The surface covered by this nanobody ran from a patch of strands and loops across several helices of its target, the pyrroloquinoline quinone biosynthesis protein PqqD from Alphaproteobacteria. Every structure and binding outcome here was computed, not measured.

Target sequence: MIGATSQPRLARGVRLQADRVRGGFNLLAPEHVLRVNASSVAILDLCDGQRSLDQIVDQLATNYAIDRDRIERDARALLDDLVARRMVEA

Starting nanobody sequence: QLQLVESGGGLVQAGGSLRLSCTASGFTVLMGWFRQGPGKEREFVASILLIWDRTYYADSVKGRFTISRDNAKNTLYLQMNSLKSEDTAVYYCAADRFSGGKLLNDYDYWGKGTRVTVSS

Folding the sequences together gives this model.
Amino acid sequence: MIGATSQPRLARGVRLQADRVRGGFNLLAPEHVLRVNASSVAILDLCDGQRSLDQIVDQLATNYAIDRDRIERDARALLDDLVARRMVEA
Amino acid sequence: QLQLVESGGGLVQAGGSLRLSCTASGFTVLMGWFRQGPGKEREFVASILLIWDRTYYADSVKGRFTISRDNAKNTLYLQMNSLKSEDTAVYYCAADRFSGGKLLNDYDYWGKGTRVTVSS
């Protein structure tokens, strides 16, 4: 699935939006809306089609002072799921 | 297990100010404040996405409340100015940690709340 050198980005027509009524975030696609948590937002904000997964994980580990292996596992799980949903391209 | 402890609630006159604090026992990705007034459902007040210090406010408090965080102390603040009787509620600190790919759940951790009463 997604690997260390993959360069993920949101698929065309997909965007993140804050929900100021309920206090969370949505990932908006042409045909549906998916609610996403803050960890997903932090990962997806770095998915610019230029950064590799390794670079995304490194930046998150630096910003949050959290175990890199945990971040890598969480990012892979999210991005593999969103690729399967056709909301992320890698 | 992340623990959140609120403080700073109390009785205040309308037009007054209070500052709420919430100390987290570990690192968080998102922290926020919610409130529940008498007989009402819990509603969003404000949040901060900590990687970018991006803040979000409910329309009813925008311009009057300010959310902020002291990163060194893992402490979230809510400065509440120009308080109104409608702001009377139990205020809850809530947070999310970095968690593996959960798409549907925000704010998995909650404090016990701190009561704010705004008298006219």

Residues were numbered sequentially along each chain, not by an antibody scheme. All edits were to the binder, and each mutant was built on the best design so far.

The first mutant combined S99→Q and L103→I in CDR3, and was expected to bind about as tightly as the starting design. Q99 kept serine's backbone hydrogen bond to target S39. L103 had bonded to the backbone of target V36 and rested against L78, whereas I103 lay against target L34. Neither edit was kept.

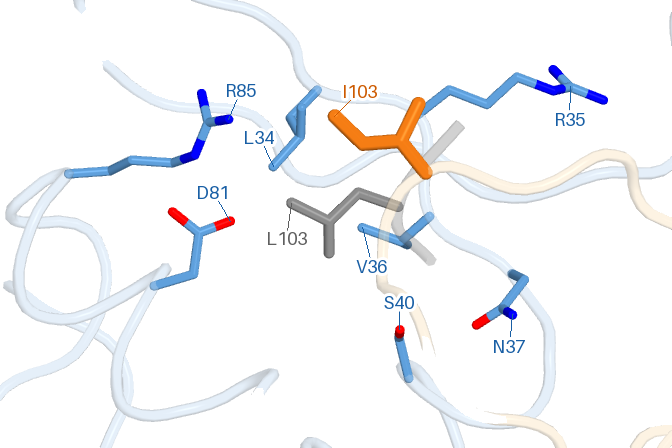
Binder edit L103→I, with the old side chain in gray, the new one in orange, and target residues including L34, R35 and V36 in blue. In every panel, a dashed line is a polar contact in that particular model; the text counts only contacts that most of the models share.

The F98→W mutant was predicted to bind more avidly than the starting design. In CDR3, F98 had nestled among target S39, I43, L60, Y64, I66 and I71, a largely hydrophobic pocket. Tryptophan kept those contacts and added packing and a hydrogen bond with target D74, although binder G100 lost its backbone bond to that residue. A larger ring carrying an NH donor seemed to suit a greasy pocket with an acidic edge. W98 was carried forward.

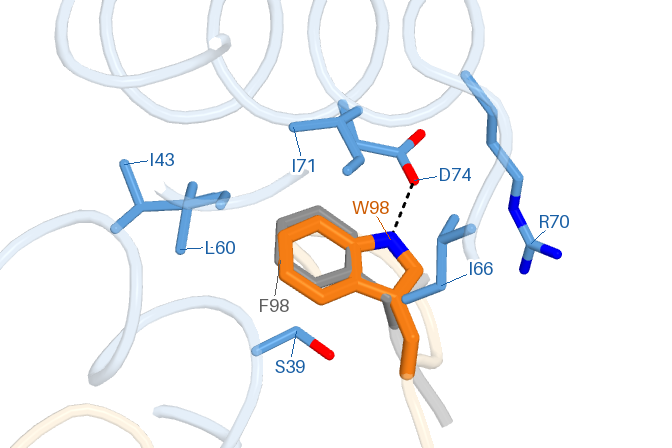
Binder edit F98→W among target S39, I43, L60, I66, I71 and D74.

Versus the best design so far, K102→E in CDR3 bound equally well in the prediction. The backbone hydrogen bond to target N37 survived, while that to target S40 was lost. Since the contacts ran through the backbone, the charge probably mattered little. K102 stayed.

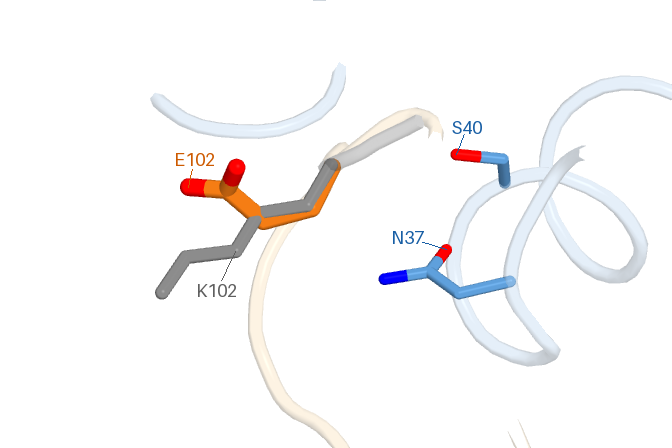
Binder edit K102→E beside target N37 and S40.

The computed binding call for T28→P in CDR1 was a gain. Both threonine and proline only grazed target Y64, so the direct contacts did not explain it. Elsewhere, binder F27 gained a backbone hydrogen bond to target Y64, binder F44 met target R22, and binder W52 met target L60. Proline restricts the backbone and may have favored a useful loop shape. P28 was kept.

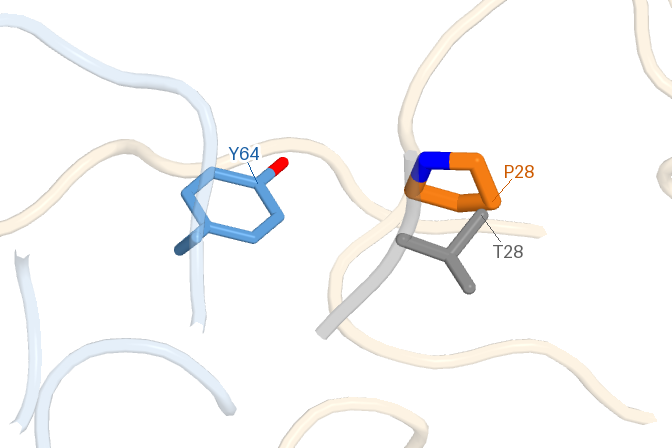
Binder edit T28→P near target Y64.

For the F27→Y mutant, binding was expected to be on par with the best design so far. This CDR1 position lost its backbone hydrogen bond to target Y64 and now only brushed that residue, while binder L49 gained contact with target A38. The added hydroxyl found no evident partner, and the edit was dropped.

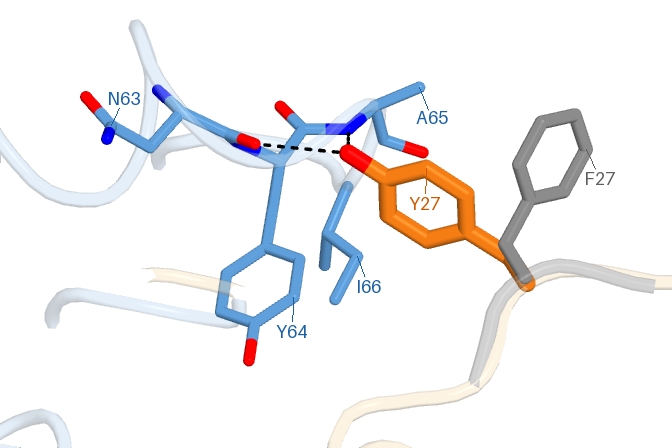
Binder edit F27→Y beside target N63, Y64, A65 and I66.

The pairing of L30→Y in CDR1 with R54→K in CDR2 was predicted to be an improvement. Y30 retained leucine's contacts with target F25 and A38 and added a hydrogen bond to the backbone of target G24. K54 preserved the salt bridge to target D45. Binder I51 gained contact with target L60, but binder V29 left target A38, binder D106 lost its salt bridge to target R35, and binder Y107 lost its bond to the backbone of target G23. The new tyrosine bond was a plausible cause, though neither edit was tested alone. Both were carried forward.

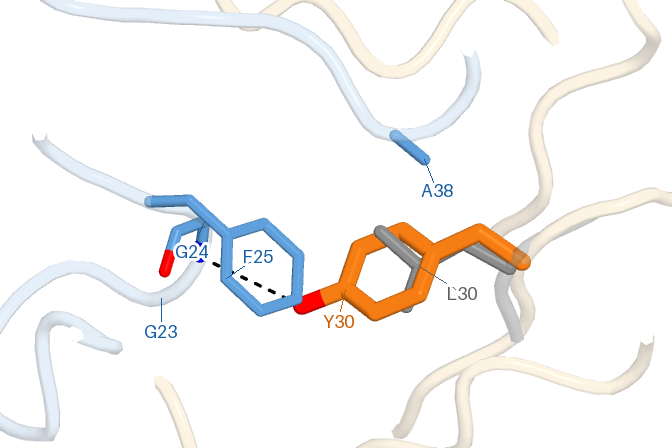
Binder edit L30→Y with target G23, G24, F25 and A38.

The I51→V mutant in CDR2 was expected to bind just as tightly as the best design so far. Isoleucine had touched target L60, N63 and Y64; the shorter valine touched target A42 and N63. Binder D106 also regained its salt bridge to target R35. These changes may have balanced out, and I51 stayed.

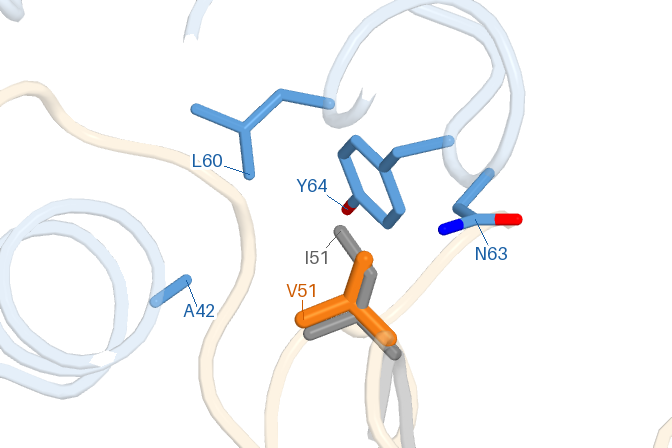
Binder edit I51→V among target A42, L60, N63 and Y64.

The V29→L mutant in CDR1 was predicted to bind more avidly than the best design so far. Valine had leaned only on target Y64, whereas leucine also reached target A38 and S39. Binder L104 gained a backbone-to-backbone hydrogen bond with target R35. The longer side chain probably filled space between that tyrosine and the neighboring helix. L29 was kept.

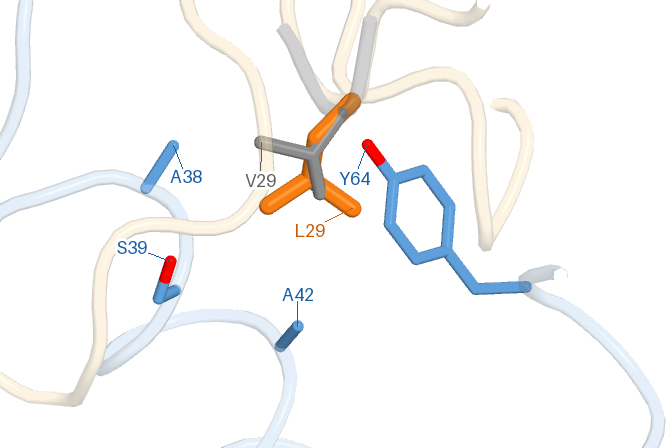
Binder edit V29→L among target A38, S39, A42 and Y64.

Against the best design so far, K102→R was modelled as binding equally well. Arginine reproduced lysine's backbone hydrogen bonds to target N37 and S40, and binder L104 lost its bond to target R35. The larger charged group apparently offered nothing extra, so K102 remained.

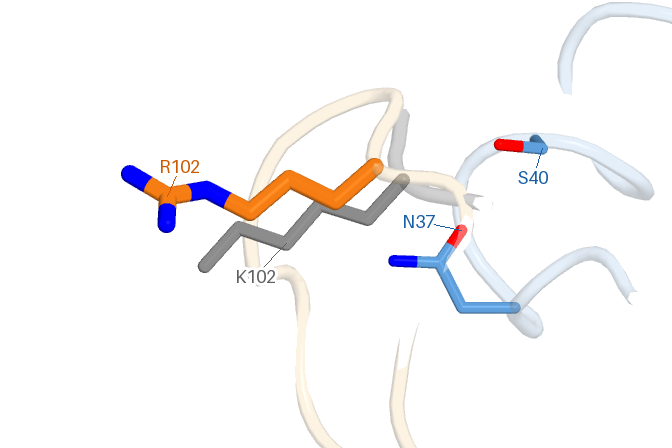
Binder edit K102→R beside target N37 and S40.

For F27→N together with Y107→F, the predicted call was a gain. N27 held the backbone hydrogen bond to target Y64, settled against that residue, and added a hydrogen bond to the backbone of target A65. Position 107 in CDR3 only skimmed target G24 before and after. The contacts hinted that a small amide suited this target loop, but neither edit was isolated. Both were carried forward.

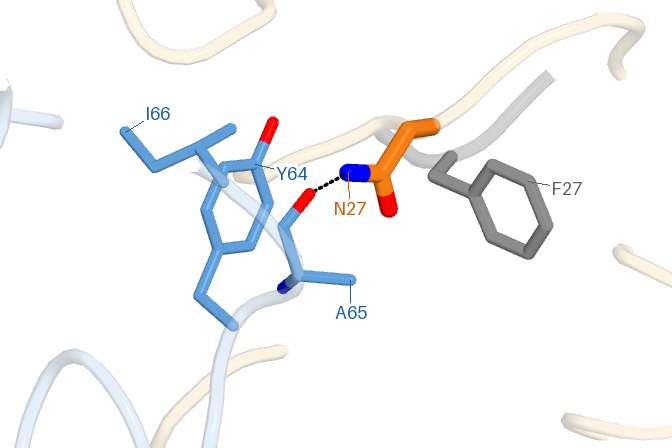
Binder edit F27→N beside target Y64, A65 and I66.

For the W98→L mutant, expected binding was far weaker than that of the best design so far. Leucine still touched target S39, Y64 and I66, but lost the packing with target I43, L60, I71 and D74 and the hydrogen bonds to Y64 and D74. Binder N27, L49 and I51 also lost contacts with target A65, V41 and A42, respectively. Hydrophobic character alone seemed insufficient without the reach and donor of the indole ring. W98 stayed.

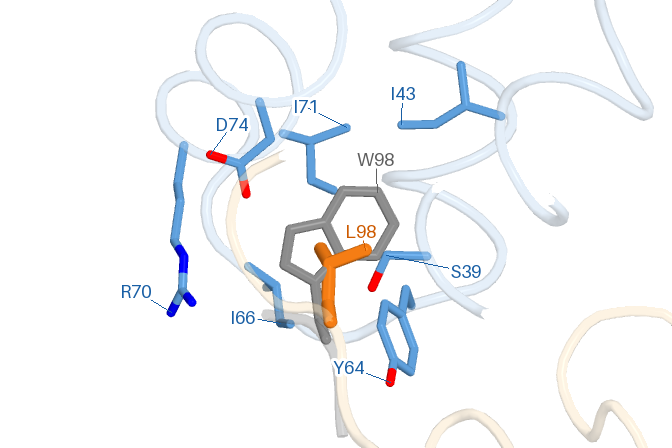
Binder edit W98→L among target S39, I43, Y64, I66, I71 and D74.

R97→L in CDR3 was predicted to be a wash. Arginine and leucine each made only glancing contact with target S39 and Y64, which probably explained why removing the charge did so little. Binder N27 lost its bond to the backbone of target A65. The edit was not kept.

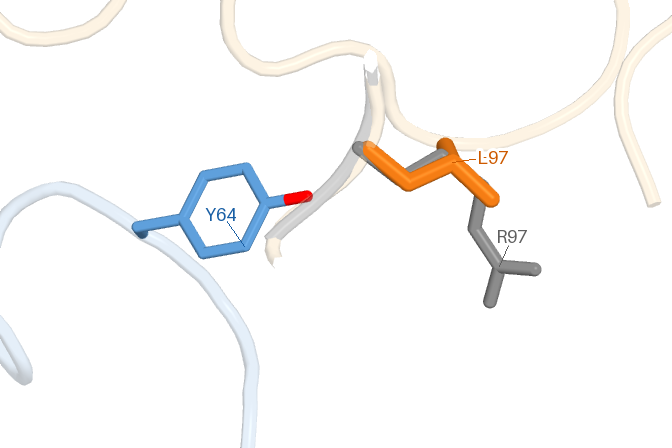
Binder edit R97→L near target Y64.

Compared with the best design so far, the W98→G mutant was expected to bind far more weakly. Tryptophan's pocket contacts and its bond to target D74 gave way to just a backbone hydrogen bond with target S39. Binder N27 also lost its hold on target Y64 and A65. Removing the side chain presumably emptied the pocket and may have loosened the surrounding loops. W98 was retained.

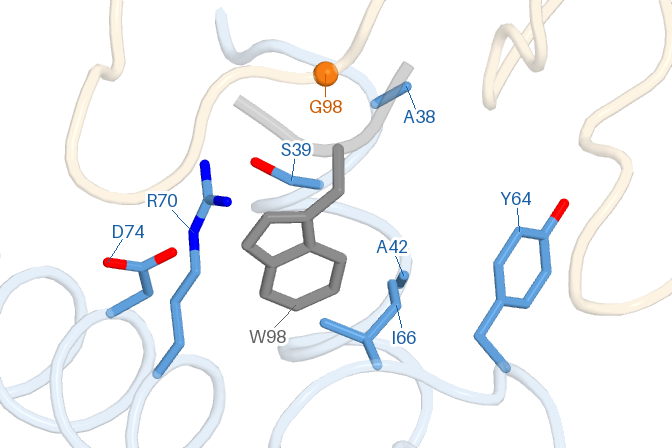
Binder edit W98→G with target S39, Y64, I66, R70 and D74.

The mutant with K54→N and K102→N was predicted to bind much as the best design so far did. N54 replaced the salt bridge to target D45 with a hydrogen bond. N102 kept a backbone bond to target N37, but lost the backbone-to-backbone pairing there and the bond to target S40. Nearby CDR3 contacts shuffled: binder G100 took over from S99 in bonding to target S39, binder L103 paired with the backbone of target N37 and traded target R85 for L78, and binder L104 released target R35. The loop seemed able to compensate. Neither edit was kept.

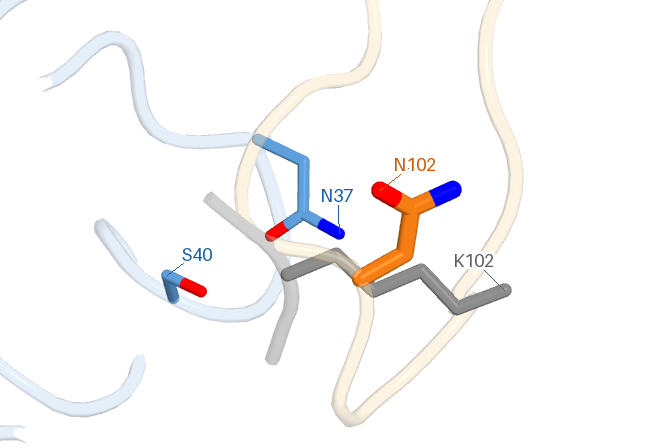
Binder edit K102→N beside target N37 and S40.

Versus the best design so far, N27→L bound equally well in the model. Leucine kept the backbone bond and packing with target Y64, and rested against target A65 instead of hydrogen bonding to it. Binder L104 and N105 gained contacts with target N37 and R35, respectively, while binder L49 left target V41. The asparagine's bond therefore looked replaceable, but N27 stayed.

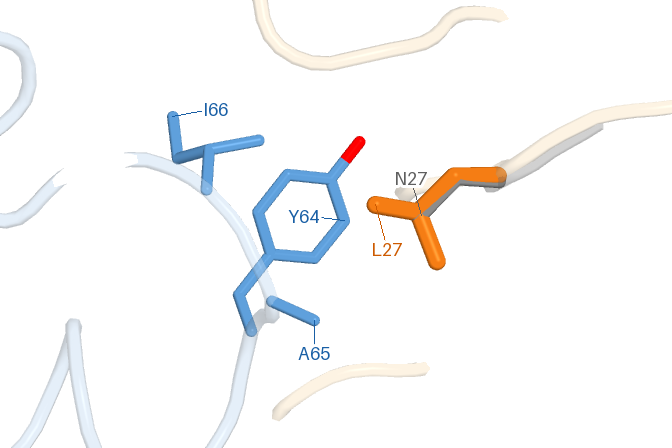
Binder edit N27→L beside target Y64, A65 and I66.

The computed call for K54→H was no change. Histidine made a hydrogen bond to target D45 in place of the salt bridge, again suggesting that a polar partner sufficed. Binder K62 no longer sat near the like-charged target R20, while binder L103 and L104 lost their contacts with target R85 and R35. K54 remained.

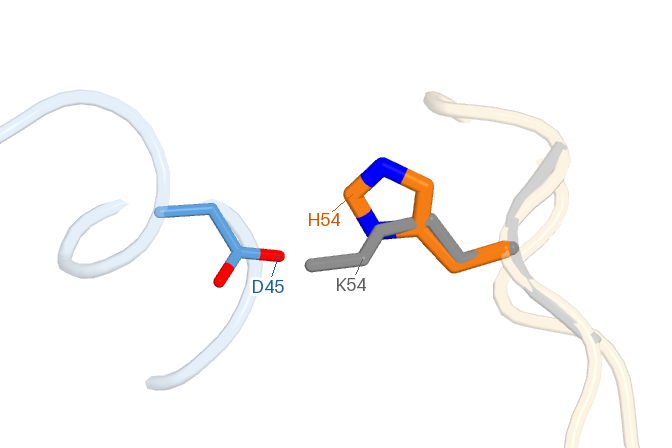
Binder edit K54→H beside target D45.

For the mutant with L29→W and G101→S, binding was expected to be far weaker than that of the best design so far. W29 kept contact with target Y64 but exchanged target A38 and S39 for A42, L60 and I66. In CDR3, G101 had lightly brushed the target around N37 and D74, whereas S101 made no steady contact. Binder W98 lost target L60 and gained R70, and binder N27 and I51 lost contacts with target A65 and A42. The new tryptophan may have competed with W98 for the pocket, or serine may have disturbed a turn that needed glycine; the paired edits left this unresolved. Both were discarded.

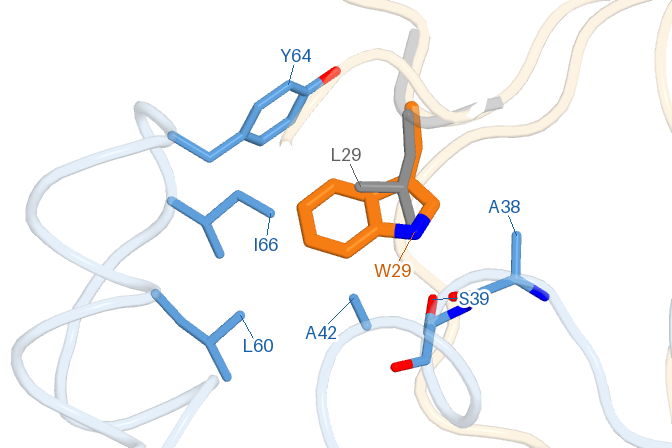
Binder edit L29→W among target A38, S39, A42, L60, Y64 and I66.

The best design overall carried F27→N, T28→P, V29→L, L30→Y, R54→K, F98→W and Y107→F. It was predicted to bind far better than the starting nanobody, and its interface was modelled with confidence.

Final sequence: QLQLVESGGGLVQAGGSLRLSCTASGNPLYMGWFRQGPGKEREFVASILLIWDKTYYADSVKGRFTISRDNAKNTLYLQMNSLKSEDTAVYYCAADRWSGGKLLNDFDYWGKGTRVTVSS

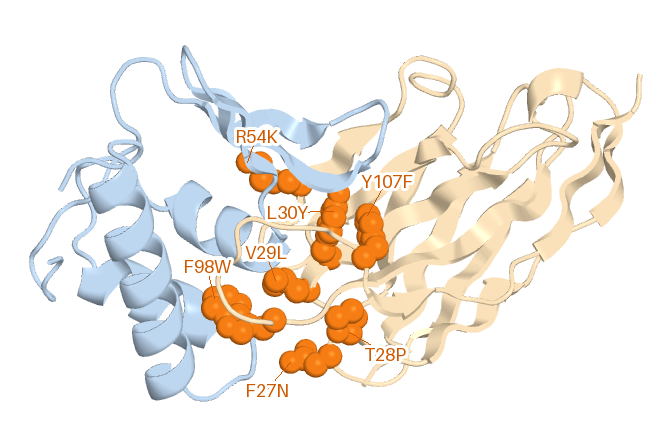
The final complex, with the target in pale blue, the binder in pale orange, and side chains that differ from the start as orange spheres.

Above all, the predictions favored a large aromatic residue at binder position 98, filling the pocket lined by target I43, L60, Y64, I66 and I71. Tryptophan, which also bonded to target D74, did best. In CDR1 they favored proline at 28 and a medium-sized hydrophobic residue, leucine, at 29 to span target A38, S39 and Y64. Binder Y30 and N27 each bonded to target backbone, though each arrived with another edit, and leucine served equally at 27.

The predictions were more permissive elsewhere on the binder. Position 51 accepted isoleucine or valine, 54 accepted charged or neutral hydrogen-bond donors facing target D45, 97 did not need its charge, and 102, which bonded through its backbone, tolerated either charge. What they disfavored was shrinking the side chain at 98, or combining a bulky tryptophan at 29 with the loss of glycine at 101.